Side-chain replacements in a minibinder designed against an Actinomadura globin

The target is a globin domain-containing protein from the bacterium Actinomadura. Its binding site is formed mainly by helices and combines aliphatic and aromatic side chains with several charged ones.

The target sequence is: MMLVDPQKLKDNFALVAVNGVDVAEYFYADLFAREPQLRSLFPAGMSKQHEVLLGALSEIVSTVDDQDELVPFLRDLGRRHHDFGVLDEHYAPVGASLIATLAYFTGPGWTEDLERDWRAAYGLVAKVMSDAATELVS

The starting design, a 63-residue minibinder with two helices, is: NPIKYLKFYLFIPFIFRQLFRLINFLVENEDDDDDDAFEEFLERMKREFRFFLKFTDELEKRQ

Folding the sequences together gives this model.
């Protein structure tokens, strides 16, 4: 089991989330400042992307929950390989932008302990997803 | 073409959703005796991401 204080992380995000879509706007502005080359992969208008991210952060909307229609389709797909290498280089800047966004909206209550725990939780998720992509290719 | 880069478009919402699912799992399972439950949770996360990658790859190719 990870050594983080998960209730503190949950409470911190609840505080940040009262800022609504501004959180998503800040996150993407910060991400594109870090990684300008990513901007061209997103539409000129970002309002839909902000709503999708807000939904994911608040668990309101998921675009991948409709598995009953997807499982039979994917079984018939065969042995196609996915291009997973491009996503590996993006985990670090995405995490950095998340941390910066949480710190910004948390304000004076942001602590080194809170940052450490957020980094640990994100790092685990990123590692699990990176491992899953590697296992799929093999 | 937005469908060509579907993995990037949906990747960020997906990873954050998994992050919050992890946090909620840890809140509900703070006991150390749930190592099997934690490993099962991680394996589910891997399965969901592989499903996400296969789904988005198929949509990108069908454009």
């Amino acid at each position: 089991m990870m050594l983080v204080d998960p209730q503190k992380l949950k409470d911190n995000f609840a505080l940040v989330a009262v800022n609504g879509v501004d959180v998503a706007e800040y996150f993407y502005a910060d991400l594109f400042a870090r990684e300008p080359q990513l901007r061209s992969l997103f539409p000129a208008g970002m309002s839909k992307q902000h709503e999708v991210l807000l939904g994911a952060l608040s668990e309101i909307v998921s675009t991948v929950d409709d598995q009953d229609e997807l499982v039979p389709f994917l079984r018939d797909l065969g042995r196609r390989h996915h291009d997973f290498g491009v996503l590996d280089e993006h985990y670090a800047p995405v995490g950095a932008s998340l941390i910066a966004t949480l710190a910004y909206f948390t304000g004076p209550g942001w602590t080194e302990d809170l940052e450490r725990d957020w980094r640990a939780a994100y790092g685990l998720v990123a590692k699990v997803m990176s491992d899953a992509a590697t296992e799929l290719v093999s | 073409n937005p469908i060509k880069y579907l993995k990037f478009y949906l990747f960020i919402p997906f990873i954050f959703r998994q992050l919050f699912r992890l946090i909620n799992f840890l809140v509900e399972n703070e006991d150390d005796d749930d190592d099997d439950a934690f490993e099962e949770f991680l394996e589910r996360m891997k399965r969901e991401f592989r499903f996400f990658l296969k789904f988005t790859d198929e949509l990108e190719k069908r454009q």

All structures and effects on binding described here are computational estimates, which only experiments could confirm. Each candidate is made from the parent sequence, the best design so far, and compared with it. Replacements are always in the binder.

The first candidate changes phenylalanine 38 to methionine and phenylalanine 49 to methionine, and the modelled interface deteriorates. Phe38 rests against the target's Met1 and Leu124, whereas methionine there finds no stable partner. Met49 keeps the contact with target Met129 and adds Ala132 as the binder shifts. Lost aromatic packing may explain the result, although neither replacement is tested alone.

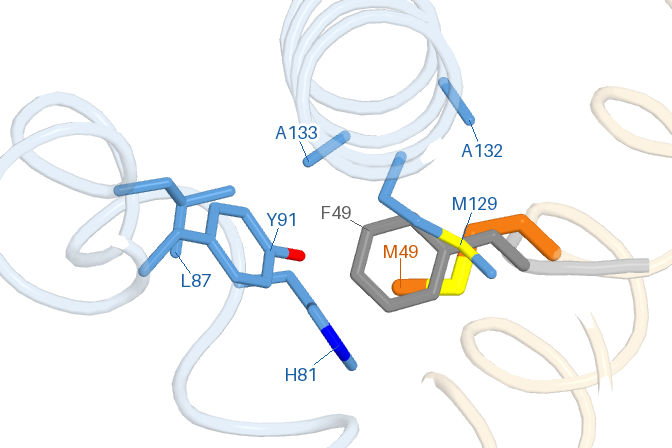
Phenylalanine 49 to methionine, with the old side chain in gray, the new one in orange and target residues, including Met129 and Ala132, in blue. Dashes in these pictures mark polar contacts in a single prediction; the text follows the consensus of the predictions, so the two can differ.

Changing valine 27 to methionine gives a predicted loss. Both side chains, late in the first helix, touch the target's Pro6 and Gln7, but methionine also reaches Lys10. The binder's Ile23 loses its own contact with that lysine, which suggests that the longer side chain competes with a neighbour.

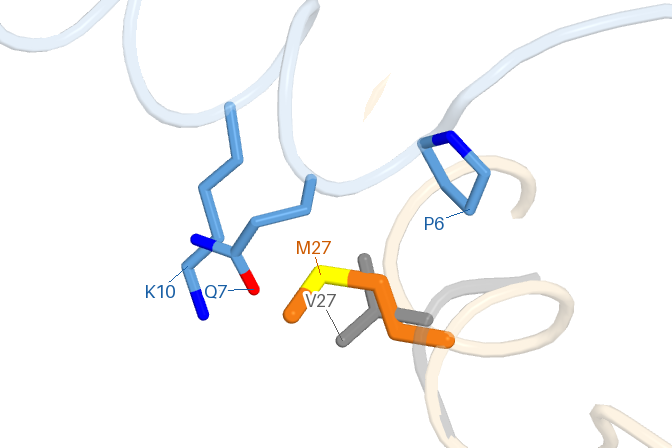
Valine 27 to methionine, beside target Pro6, Gln7 and Lys10.

A candidate combining phenylalanine 49 to tyrosine with lysine 54 to phenylalanine, both in the second helix, outperforms the parent sequence in silico. Tyr49 stays against target Met129, adds Leu87 and forms a hydrogen bond to Tyr91. Where Lys54 only grazes target Leu77, Phe54 lies against both Leu77 and Phe73, a nonpolar surface suited to an aromatic ring. The binder also shifts, and either replacement could account for the gain. Both are carried forward.

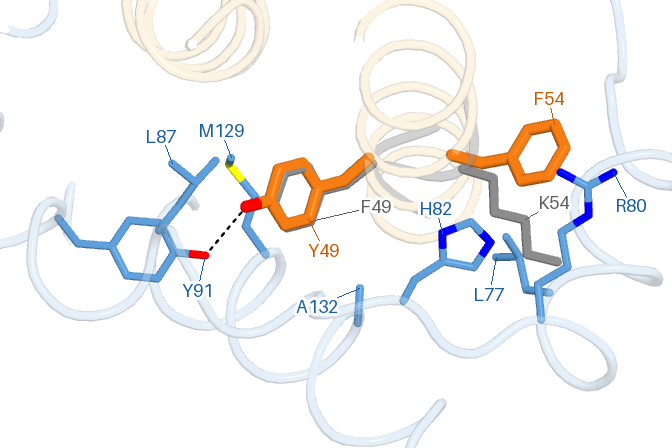
Phenylalanine 49 to tyrosine and lysine 54 to phenylalanine, with target Leu77, Leu87, Tyr91 and Met129.

With glutamine 18 changed to valine, predicted binding is much weaker. Valine turns a marginal contact between this first-helix position and target Val125 into steady packing. However, the binder moves, its Met45 loses Val125 and its Leu26 loses target Met1. The branched side chain may gain its local contact at the expense of the wider fit.

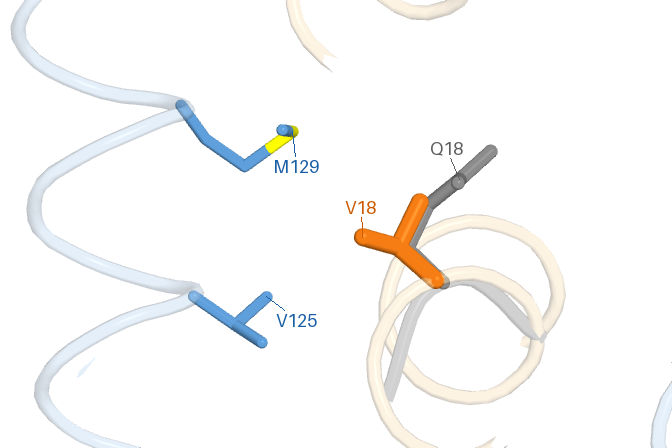
Glutamine 18 to valine, near target Val125 and Met129.

Phenylalanine 8 to asparagine, together with tyrosine 9 to leucine, underperforms in silico. Early in the first helix, Phe8 contacts the target's Leu41, Leu87 and His90. Asparagine hydrogen-bonds to the Leu41 backbone and touches Phe42, but gives up His90. Leu9 keeps target Pro43 while losing Phe42 and a backbone hydrogen bond to Gln49. The smaller side chains probably fill this region less well.

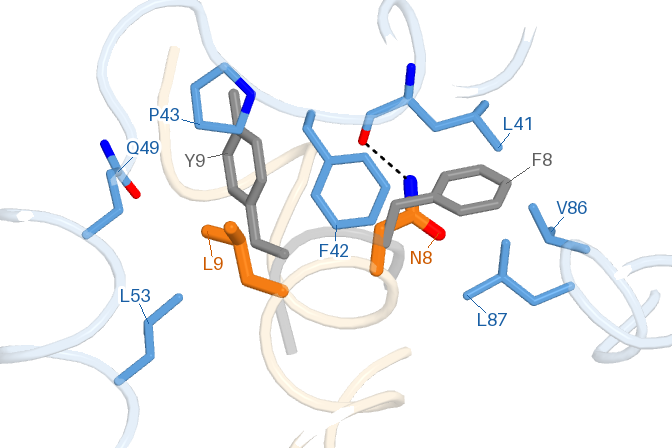
Phenylalanine 8 to asparagine and tyrosine 9 to leucine, with target Leu41, Phe42, Pro43 and Gln49.

Changing arginine 21 to lysine leaves predicted binding essentially unchanged. Neither side chain makes a lasting contact with the target, and the positive charge is conserved. The parent sequence keeps its arginine.

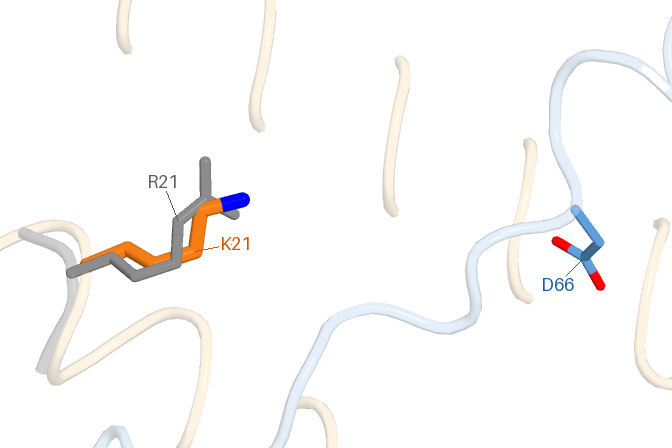
Arginine 21 to lysine, shown with target Asp66.

The replacement of methionine 45 to tyrosine brings a large predicted loss. Both residues reach from the second helix to the target's Val125 and Val128, so the local contacts do not explain it. Elsewhere, binder Lys7 loses target Leu87 and binder Leu26 loses target Met1. A rigid ring may fit against the valines less easily than flexible methionine.

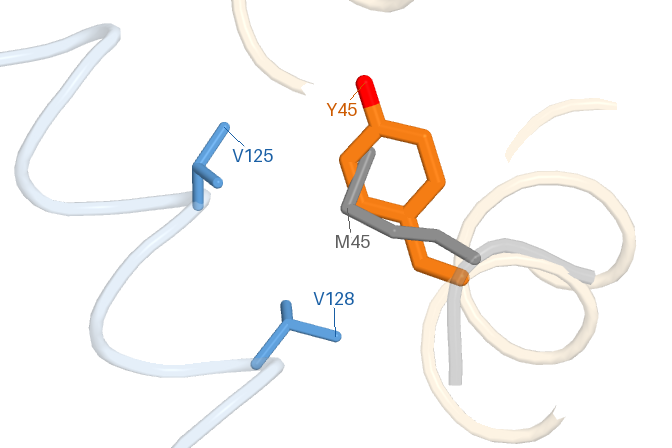
Methionine 45 to tyrosine, against target Val125 and Val128.

When proline 13 is changed to glutamine, the modelled interface improves. Proline only brushes the target's Tyr28 and Leu53, while glutamine rests on Ser58. The binder settles differently, with its Phe8 leaving target Leu87 for Leu31 and Leu38. Proline cannot donate a backbone hydrogen bond, so its removal may let the first helix adopt a better-fitting shape. Gln13 enters the parent sequence.

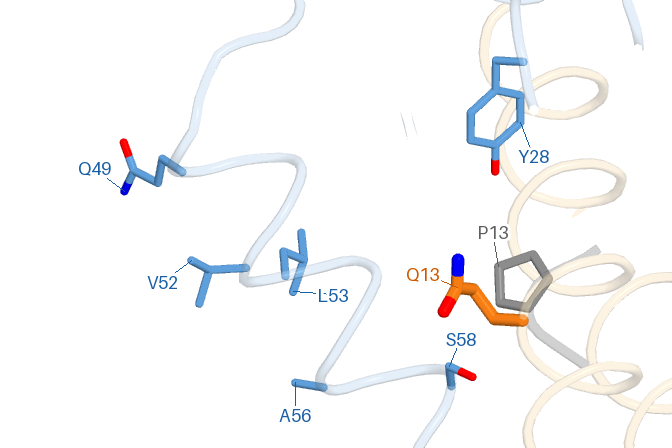
Proline 13 to glutamine, with target Tyr28, Leu53 and Ser58.

The candidate carrying phenylalanine 8 to asparagine and lysine 46 to asparagine is expected to be a much weaker binder. Asn8 again bonds to the backbone of target Leu41, but forfeits the ring's contacts with Leu31, Leu38 and His90. In the second helix, Asn46 loses target Val128 and has only a hydrogen bond to Glu135 where lysine forms a salt bridge. Both losses are plausible causes, and their shares cannot be separated.

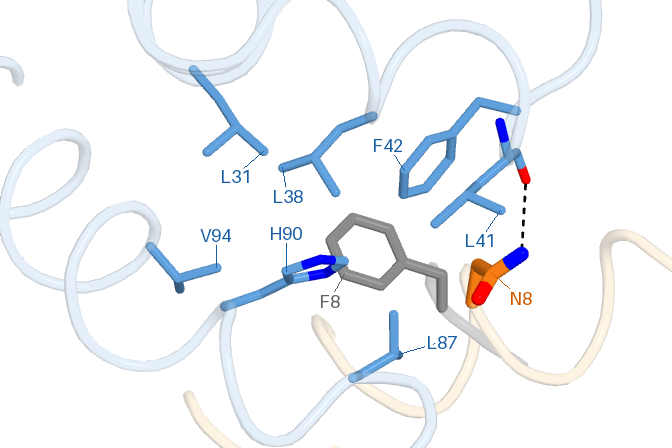
Phenylalanine 8 to asparagine, among target Leu31, Leu38, Leu41, Phe42 and His90.

Changing leucine 53 to tryptophan weakens predicted binding. Leucine fits against the target's Phe84 and Ala133, whereas tryptophan contacts Leu77 and Leu87 instead. Further along the same helix, binder Phe38 loses target Leu124. The indole ring is perhaps too large for the space that leucine occupies.

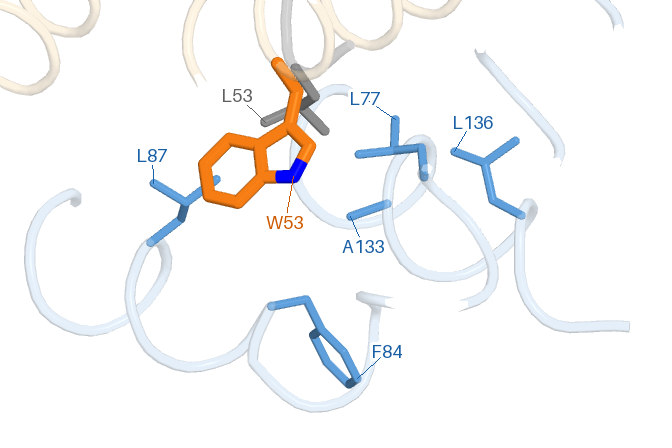
Leucine 53 to tryptophan, with target Leu77, Phe84, Leu87 and Ala133.

Tyrosine 5 to tryptophan yields a predicted gain and is carried forward. Near the binder's amino terminus, the new ring retains the target's Leu41, Phe42, Pro43 and Leu54 and exchanges Met46 for His50. Its broader face may cover this largely nonpolar patch better, and binder Tyr9 and Leu10 gain contacts with target Tyr28 and Leu54, respectively. The hydrogen bond from binder Tyr49 to target Tyr91 disappears, suggesting that it is dispensable.

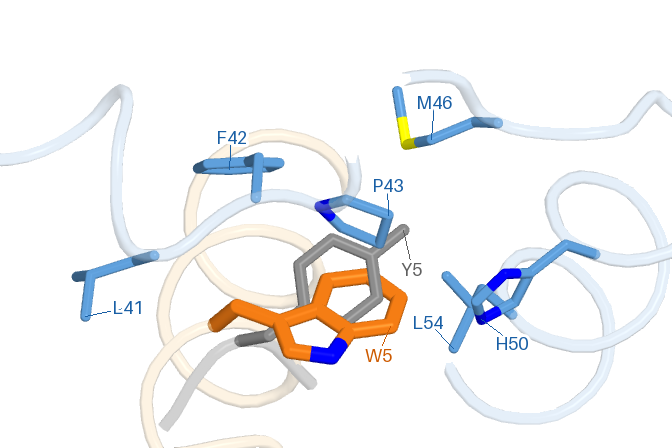
Tyrosine 5 to tryptophan, with target Leu41, Phe42, Pro43, Met46, His50 and Leu54.

With arginine 17 changed to tyrosine and arginine 50 to phenylalanine, the modelled interface deteriorates sharply. Arg17 forms a salt bridge with target Glu59 and a hydrogen bond to Ser62, while Arg50 pairs with target Glu135. All of these vanish, and the rings find new nonpolar partners on the target: Val61 for Tyr17, and Leu74 and Leu136 for Phe50. The added packing apparently cannot make up for the lost charge pairing.

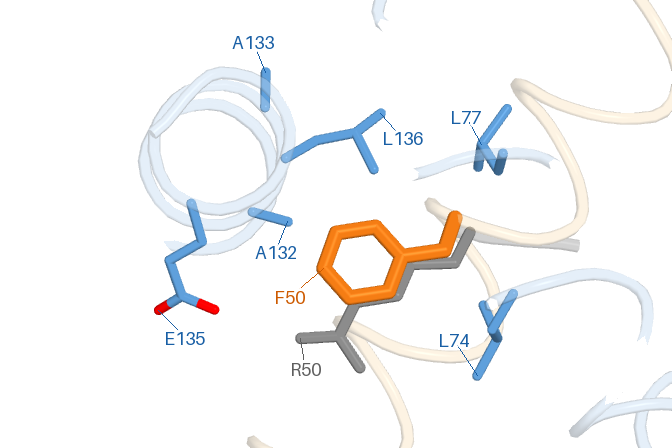
Arginine 50 to phenylalanine, near target Leu74, Ala132, Glu135 and Leu136.

A change of phenylalanine 54 to glutamate underperforms in silico. The ring's contact with target Phe73 is lost, and glutamate lies against Leu77 instead. A leucine offers a carboxylate no compensation for shedding water, so the result is consistent with a preference for a nonpolar residue here.

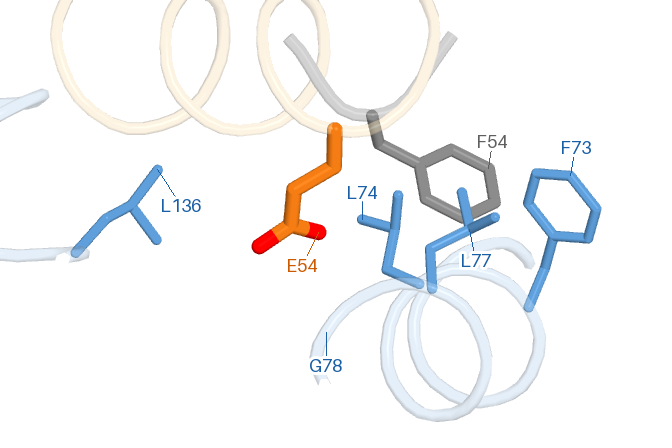
Phenylalanine 54 to glutamate, beside target Phe73, Leu74 and Leu77.

Pairing glutamine 18 to tyrosine with lysine 61 to arginine produces a predicted loss. Gln18 scarcely reaches the target, whereas Tyr18 presses against its Val125 and Met129, and binder Phe14 loses Met129. Near the carboxyl terminus, Arg61 remains close to target Arg80, leaving the like charges unresolved. As with valine, new packing at position 18 may displace existing contacts, although the second replacement leaves this uncertain.

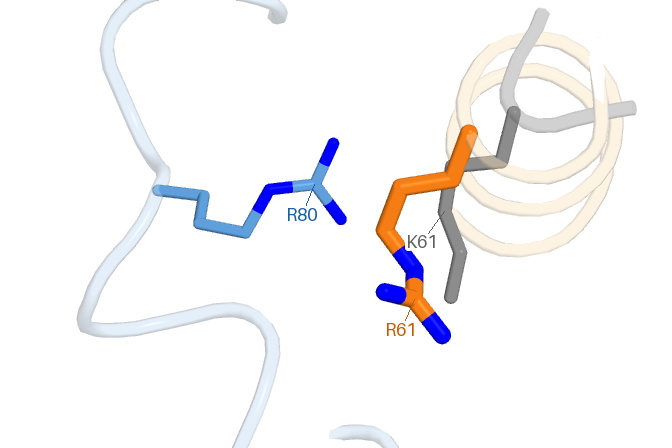
Lysine 61 to arginine, close to target Arg80.

Leucine 6 to valine makes no appreciable difference in silico. Both side chains touch target Leu54, and the shorter one appears sufficient for that contact. Leucine stays in the parent sequence.

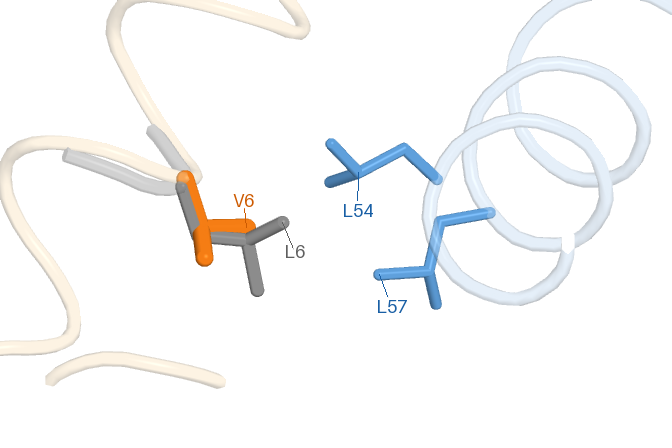
Leucine 6 to valine, with target Leu54 and Leu57.

For lysine 7 to tryptophan combined with methionine 45 to isoleucine, predicted binding is far weaker. Lys7 has a glancing contact with target Leu87, and tryptophan finds no steady partner despite its size. Ile45 keeps target Val128 but loses Val125, and binder Asp57 loses its salt bridge with target Arg80. Together with the tyrosine result, this suggests that position 45 suits an unbranched, flexible chain, though Trp7 may share responsibility.

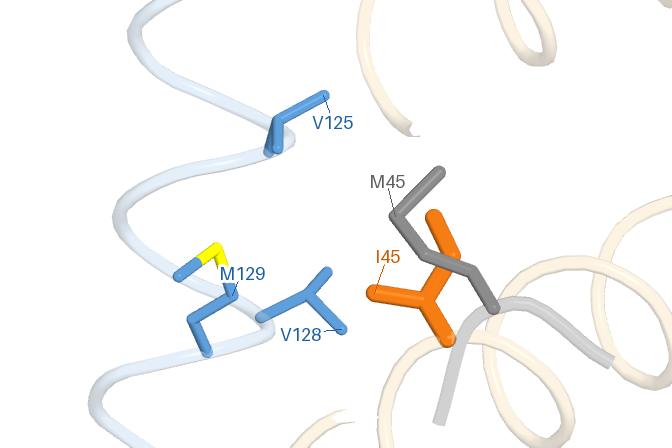
Methionine 45 to isoleucine, with target Val125, Val128 and Met129.

The best design overall carries tyrosine 5 to tryptophan, proline 13 to glutamine, phenylalanine 49 to tyrosine and lysine 54 to phenylalanine. It is expected to be a much stronger binder than the starting design, and its interface is modelled with confidence.

Its sequence is: NPIKWLKFYLFIQFIFRQLFRLINFLVENEDDDDDDAFEEFLERMKREYRFFLFFTDELEKRQ

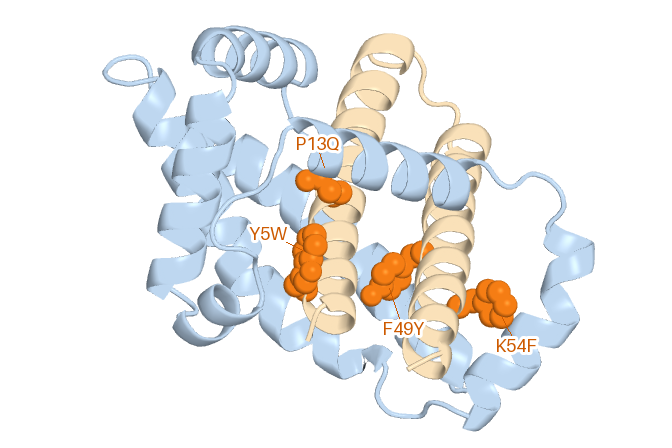
The final complex, with the target in pale blue, the binder in pale orange and the side chains that differ from the start as orange spheres.

The predictions favor a binder with an extensive nonpolar face across both helices. In the first, they favor aromatic residues at positions 5, 8 and 9, around the target's Phe42, and glutamine over proline at position 13. Binder Phe11, Ile12, Ile15, Phe16, Leu19, Phe20 and Ile23 continue this face against target residues such as Phe27, Tyr91 and Trp118, although none is varied here. In the second helix, the preferred set is Phe38, a flexible Met45 against target Val125 and Val128, a ring at 49 against Met129, a moderately sized Leu53 against Phe84, and a ring at 54 against Phe73. Positive side chains at binder positions 17, 46 and 50 complement the target's Glu59 and Glu135. The preferences at 8, 9, 17, 38, 46, 49 and 50 rest on paired replacements and are less certain.

The same predictions disfavor trading those rings for smaller side chains or those salt bridges for nonpolar packing. They also argue against added bulk at binder positions 27, 45 and 53, a negative charge at 54, and valine or tyrosine at 18, where a new contact comes with the loss of established ones.